A protein surface that mixes small nonpolar side chains with charged ones poses a chemical problem: a binder must fit closely while paying for any polar group it strips of water. The site on this target, a STAS-like domain-containing protein from Phenylobacterium glaciei, set alanine, proline and valine beside glutamate and arginine. Every structure and effect described here came from computation, not measurement.

Target sequence: MTLAAQMARTVTIDIAKDFSAEPFGRYAAHGPASGEVFRARLERYIRDGSHVLVDIDGVTGLSSSFLDEAFAGLVRHGVLSAADFWNVISIKSERDPSYIDDVEVYVSEAAPN

Starting minibinder, 89 residues: MKEKFKLAKKLFEELSEEDIQRVVEIFYEYYDPVDKMSPEQLRALFAEVRERLGNSKKLQKVLIMFFYYAFGDNPELEEVYDSIFDSLN

Backbone model:
């Protein structure tokens, strides 16, 4: 399978419907709806060669810890480079676009200096 | 599976820190390979893990919940998770 054919695949995750309506915490030890557990799902799709659209409009009150672990954690753990992050991940957050700004900051901060 | 998640979420809230660490350690160990397992391999994994969880039905149910949150969008594996969860009642 060519790289181009793999990059044509897009998976959409509606976080409220497909993961949890009440995401909580950073680590798996905080619970199954934590950023670390959500990152595991993202890692699977990314390693399968998919682009991932994450729709977070269905949830409220996403913590900085959740967002940082779920998204910037991909960079810290070497799943994606910071340069490639937005080429692979898209976030739909129309009700609160500031979540996208937050993720950008966290991803930027996760990049090695 | 939503009704099972409500029960398992309640069970998670009752766990000691030690039991949480036992479940989470196994989750970390296997979440990469679980994604690539056949249904047969997944059943074998849960048979192996049962003893590591002290044969606790509670801890096994909580572990299934973690895998379901991470990988529950695969319908073939979902059927295995449901089957194993039901066997623990």
């Amino acid at each position: 399978m060519t790289l181009a054919a793999q990059m044509a695949r897009t998976v959409t995750i509606d976080i409220a419907k497909d993961f949890s309506a009440e995401p909580f915490g950073r680590y798996a030890a905080h619970g199954p709806a934590s950023g670390e557990v959500f990152r595991a799902r993202l890692e699977r799709y990314i390693r399968d060669g998919s682009h991932v659209l994450v729709d977070i409009d269905g949830v409220t009150g996403l913590s900085s810890s959740f967002l940082d672990e779920a998204f910037a954690g991909l960079v810290r753990h070497g799943v994606l480079s910071a340069a490639d992050f937005w080429n692979v991940i898209s976030i739909k957050s129309e009700r609160d676009p500031s979540y996208i700004d937050d993720v950008e900051v966290y991803v930027s901060e996760a990049a090695p200096n | 599976m939503k009704e099972k998640f409500k029960l398992a979420k309640k069970l998670f809230e009752e766990l000691s820190e030690e039991d949480i660490q036992r479940v989470v350690e196994i989750f970390y160990e296997y979440y990469d390979p679980v994604d690539k397992m056949s249904p047969e391999q997944l059943r074998a994994l849960f048979a192996e893990v049962r003893e590591r969880l002290g044969n606790s039905k509670k801890l096994q149910k909580v572990l299934i919940m973690f895998f379901y949150y991470a990988f529950g969008d695969n319908p073939e594996l979902e059927e295995v998770y449901d089957s194993i969860f039901d066997s623990l009642n």

Each variant carried swaps in the binder and was compared with the incumbent, the best design so far.

## Variant 1: Y28L/L77F

Y28L/L77F made predicted binding stronger. In helix 2, Y28 had touched target A28 and hydrogen-bonded to target E36; leucine kept only the packing against E36. Binder D35 also lost its salt bridge to target R44. Position 77, in helix 5, made no steady contact before or after. These contacts did not explain the gain. Both swaps were kept.

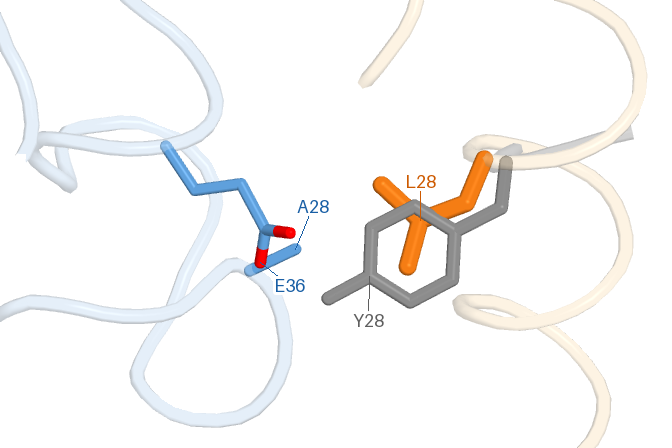
Y28L beside target A28 and E36, with the old side chain gray, the new orange and the target blue. In every panel, a dashed line is a polar contact in that particular model; the text follows the consensus of the predictions, so the two can differ.

## Variant 2: I20D/F27D

Once I20D/F27D was made, the modelled interaction was severely undermined, and the binder could not be placed reliably. These helix 2 residues had covered target A29 and V37, respectively. Carboxylates probably suited those nonpolar partners poorly.

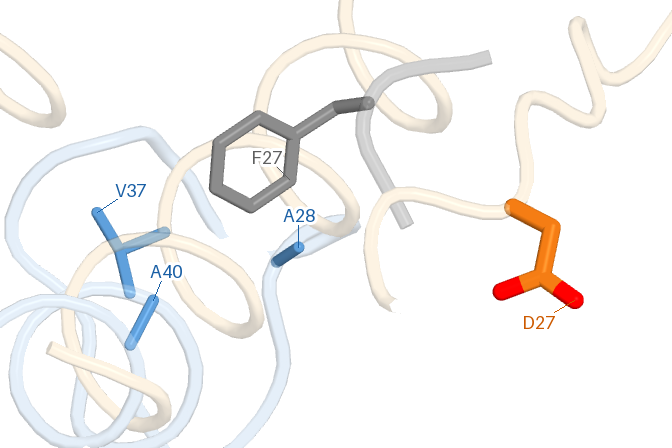
F27D laid onto the earlier pose, with target A28, V37 and A40.

## Variant 3: V24I/F27S

The V24I/F27S variant, set against the incumbent, was a far weaker predicted binder, with no dependable pose. V24 had rested against target A28 and A29, and F27 against target V37. Isoleucine may have crowded the alanines, or serine left the valine uncovered.

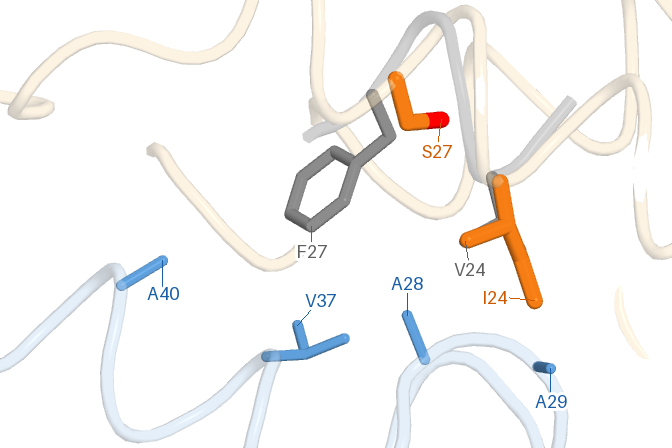
V24I/F27S laid onto the earlier pose, with target A28, A29, V37 and A40.

## Variant 4: A70F/D73Q

After A70F/D73Q, computed affinity was much lower and the binding geometry uncertain. A70, in helix 4, had grazed target V37, A40, R41 and R44, perhaps leaving no room for a ring. Loop residue D73 had paired with target R44 and hydrogen-bonded to target Y45; glutamine removed its charge.

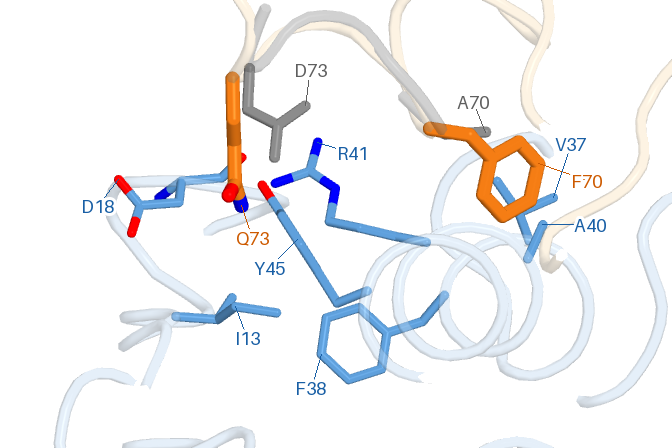
A70F/D73Q laid onto the earlier pose, with target residues including V37, A40, R41 and Y45.

## Variant 5: F12W/D32Q

F12W/D32Q strengthened predicted binding. In helix 1, F12 had lain against target H30 and G31, whereas the larger indole met A29 and G31. Glutamine at binder position 32 gave up a salt bridge to target R47. Better coverage of the target may have helped, but neither swap was tested alone. Both were carried forward.

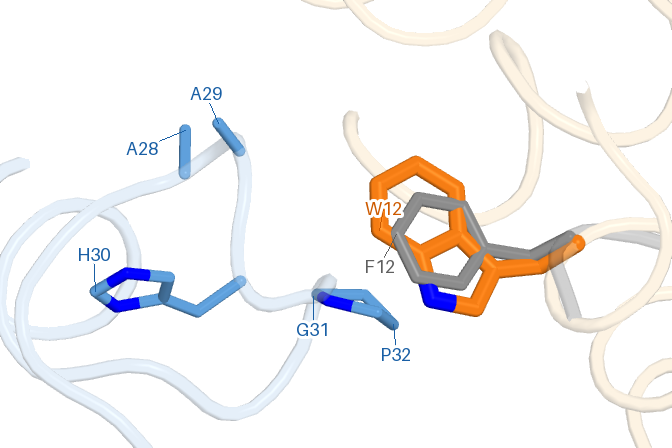
F12W beside target residues A28 through P32.

## Variant 6: Y31D/D73E

With Y31D/D73E in place, the modelled interaction was greatly weakened, and no convincing complex emerged. Y31, in helix 2, had packed against target A40 and E43 and hydrogen-bonded to the latter. Aspartate probably repelled that glutamate, while lengthening binder D73 may have disturbed its bond to target Y45.

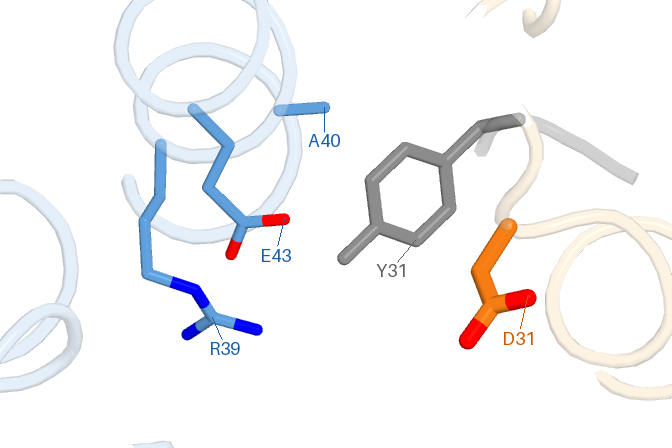
Y31D laid onto the earlier pose, with target R39, A40 and E43.

## Variant 7: Y31F/F66L

Compared with the incumbent, Y31F/F66L was expected to bind far more weakly. F31 kept the ring's packing but lacked the hydroxyl that bonded to target E43. In helix 4, F66 had spanned target A28, G31, P32 and V37; leucine reached only P32. Binder F27 also lost target V37, and new hydrogen bonds from W12 to the target backbone apparently did not compensate.

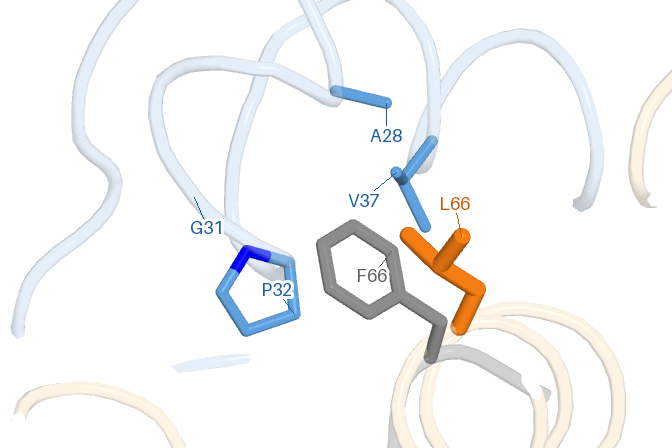
F66L beside target A28, G31, P32 and V37.

## Variant 8: Q21R/L28N

After Q21R/L28N, predicted affinity fell sharply. Q21, in helix 2, had only brushed target A29, and arginine found no steady partner. N28 retained little of leucine's packing against target E36, suggesting that this position needed a larger nonpolar surface.

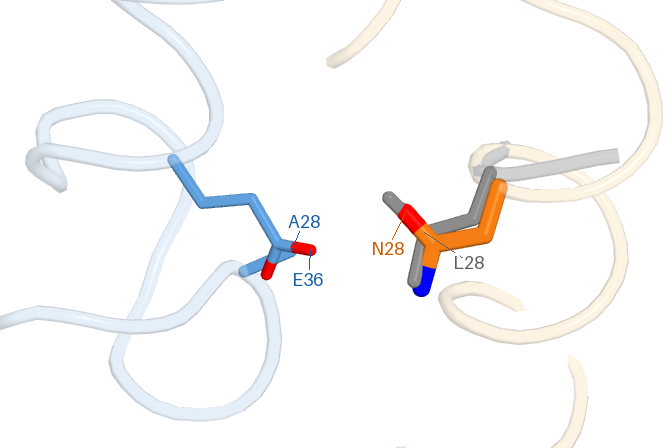
L28N beside target A28 and E36.

## Variant 9: Y31W/F71D

Y31W/F71D made computed binding much weaker. Tryptophan still covered target A40 but lost both the packing and the hydrogen bond with target E43. At the end of helix 4, D71 replaced ring packing against target R44 with a backbone hydrogen bond. Binder K9 and F27 also lost target E22 and V37, respectively.

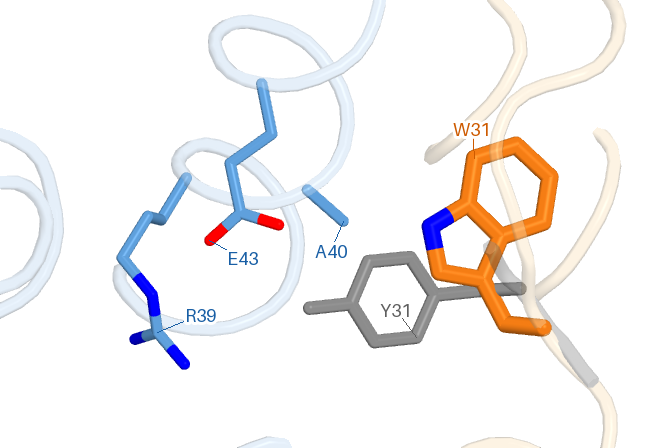
Y31W beside target R39, A40 and E43.

## Variant 10: V24A/F71Y

Once V24A/F71Y was introduced, the predicted interaction was badly undermined. Yet A24 still met target A28 and A29, and Y71 still lay against target R44. Binder L28 gained target A28, while binder K9 lost its salt bridge. These modest changes did not explain so large a drop.

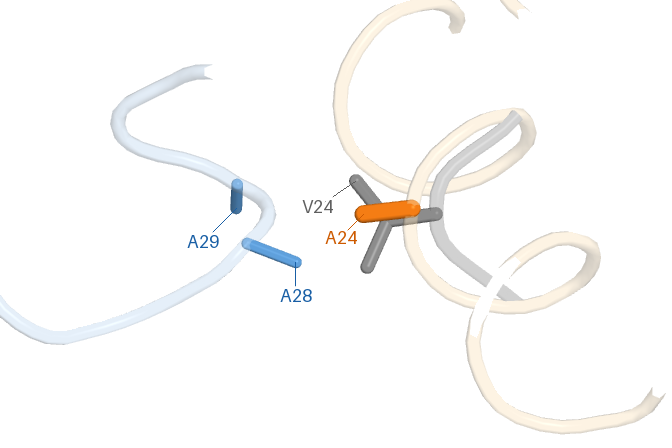
V24A beside target A28 and A29.

## Variant 11: L28N/Y69N

The L28N/Y69N variant was a much weaker modelled binder than the incumbent. Y69, in helix 4, had covered target F19, P32 and A33; asparagine packed only against F19, though it bonded to the backbone of P32. N28 scarcely reached target E36, and binder Y31 lost target E43. Lost packing probably outweighed the new bond.

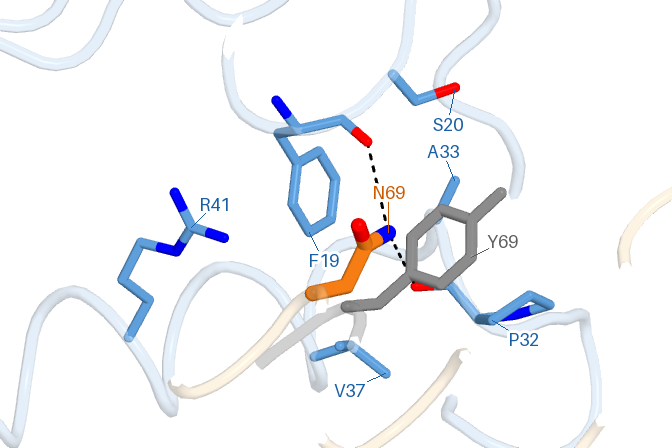
Y69N with target residues including F19, P32, A33 and R41.

## Variant 12: D35A/I84V

After D35A/I84V, predicted affinity was higher. D35, in helix 2, had packed against target R44 without a salt bridge, and alanine preserved that contact, perhaps sparing the cost of desolvating a carboxylate. Position 84, in helix 5, had no steady target contact either way, though an indirect effect remained possible. Both swaps were kept.

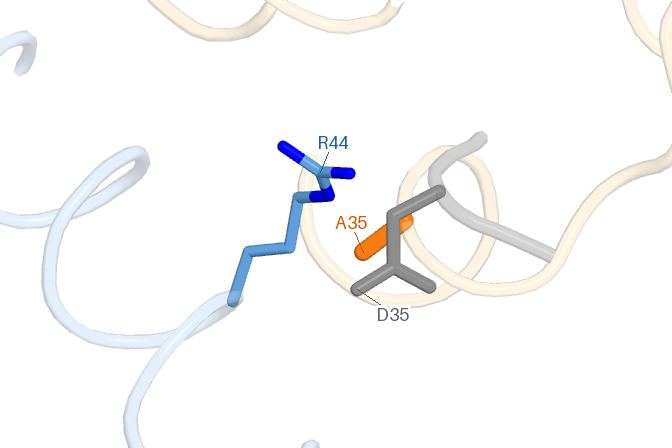
D35A beside target R44.

## Variant 13: I20L/F27L

I20L/F27L made modelled binding far weaker and left no trustworthy pose. I20 and F27 had contacted target A29 and V37. Both replacements were nonpolar, so shape and reach probably mattered beyond hydrophobicity.

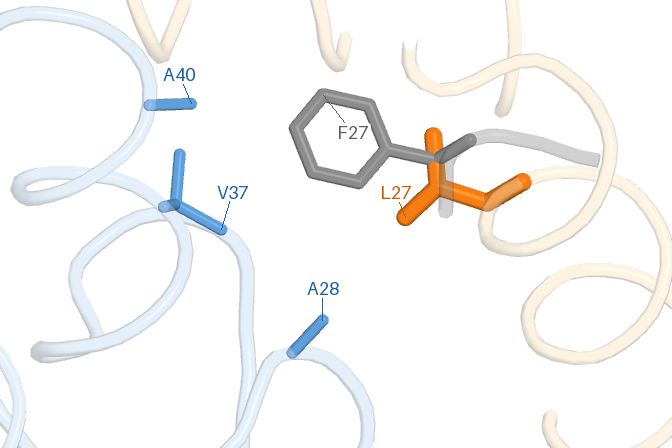
F27L laid onto the earlier pose, with target A28, V37 and A40.

## Variant 14: L28N/D73G

Once L28N/D73G was made, the computed interaction was severely weakened, with no reliable placement. The swaps removed the leucine against target E36 and the carboxylate that engaged target R44 and Y45. Glycine may also have loosened the binder's loop.

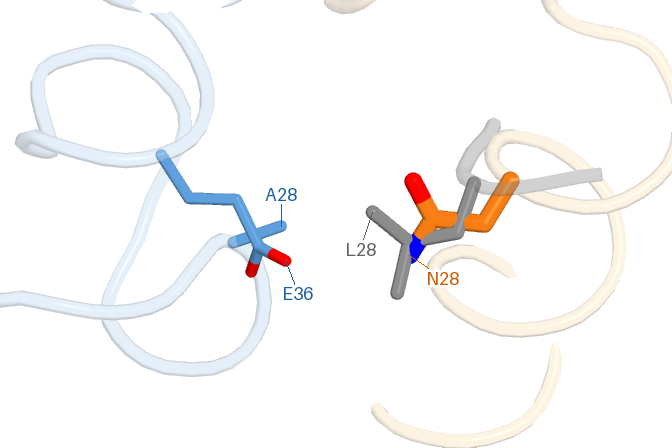
L28N laid onto the earlier pose, with target A28 and E36.

## Variant 15: F66M/Y68W

Set against the incumbent, F66M/Y68W was a weaker predicted binder. Methionine retained target A28 and P32 but lost G31 and V37, suggesting that a flexible chain filled this space less well than a ring. Binder position 68, in helix 4, only skimmed target R41 with either residue.

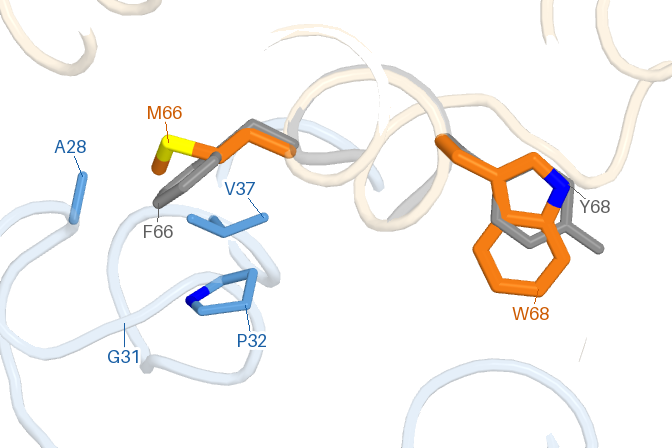
F66M/Y68W with target A28, G31, P32 and V37.

## Variant 16: K9Y/F66Y

After K9Y/F66Y, expected affinity was higher. Y66 kept all of phenylalanine's packing and added a hydrogen bond to the backbone of target A28. In helix 1, Y9 traded a salt bridge with target E22 for packing against target P32, while binder W12 shifted from target A29 to H30. Either tyrosine could have helped, and both were retained.

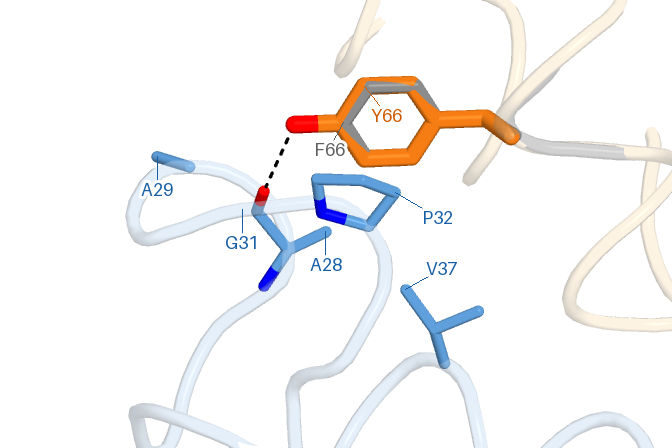
F66Y beside target A28, A29, G31, P32 and V37.

## Variant 17: Q60S/N74D

Q60S/N74D left predicted binding about the same. Position 60, in helix 4, made no steady contact with either residue. In the loop, D74 turned a glancing contact with target R44 into packing and a salt bridge, whose benefit was possibly offset by desolvation. The incumbent stayed.

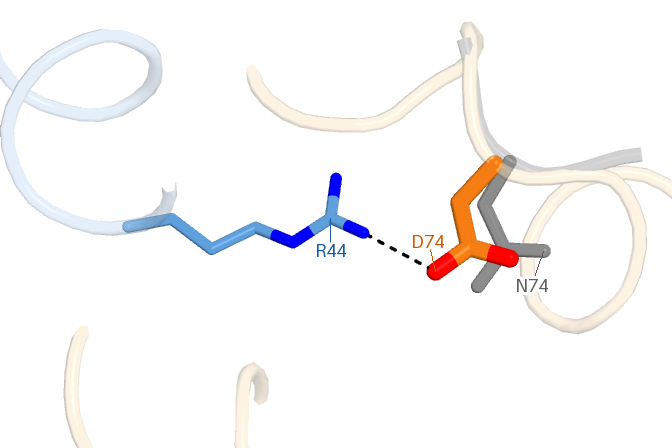
N74D beside target R44.

## What the target wanted

Variant 16 was the best overall, carrying K9Y/F12W/Y28L/D32Q/D35A/F66Y/L77F/I84V. It had a confidently modelled interface and far stronger predicted binding than the start.

Final sequence: MKEKFKLAYKLWEELSEEDIQRVVEIFLEYYQPVAKMSPEQLRALFAEVRERLGNSKKLQKVLIMYFYYAFGDNPEFEEVYDSVFDSLN

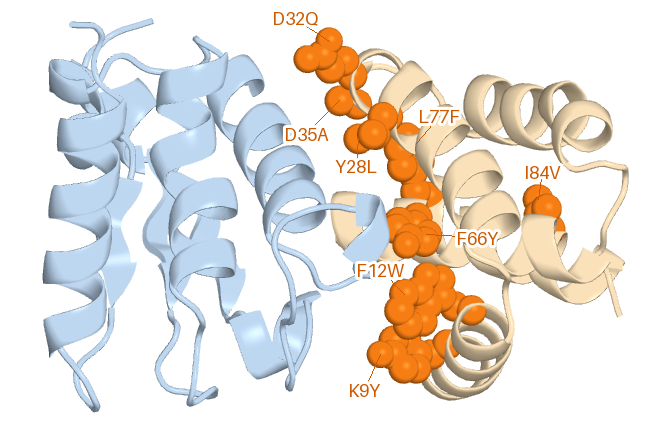
The final complex, target pale blue and binder pale orange, with side chains changed from the start as orange spheres.

Because swaps came in pairs, preferences at single positions remained inferences. The predictions favored aromatic binder residues Y9, W12, Y66 and Y69 around target A28 through A33, with Y66 combining broad packing and a bond to the backbone. Along helix 2, they favored nonpolar I20, V24, F27 and L28 against target A28, A29, E36 and V37. At the charged end, they favored binder Y31 bonded to target E43, binder A35 and F71 against target R44, and binder D73 engaging target R44 and Y45.

The predictions disfavored variants that removed the ring at binder position 27, 66 or 69, put asparagine at 28, or replaced Y31 or D73, even conservatively. Salt bridges from binder positions 9, 32 and 35 were dispensable, and adding one at 74 brought no evident gain. Overall, the predictions favored closely fitted rings and nonpolar side chains, supported by a few well-placed polar groups.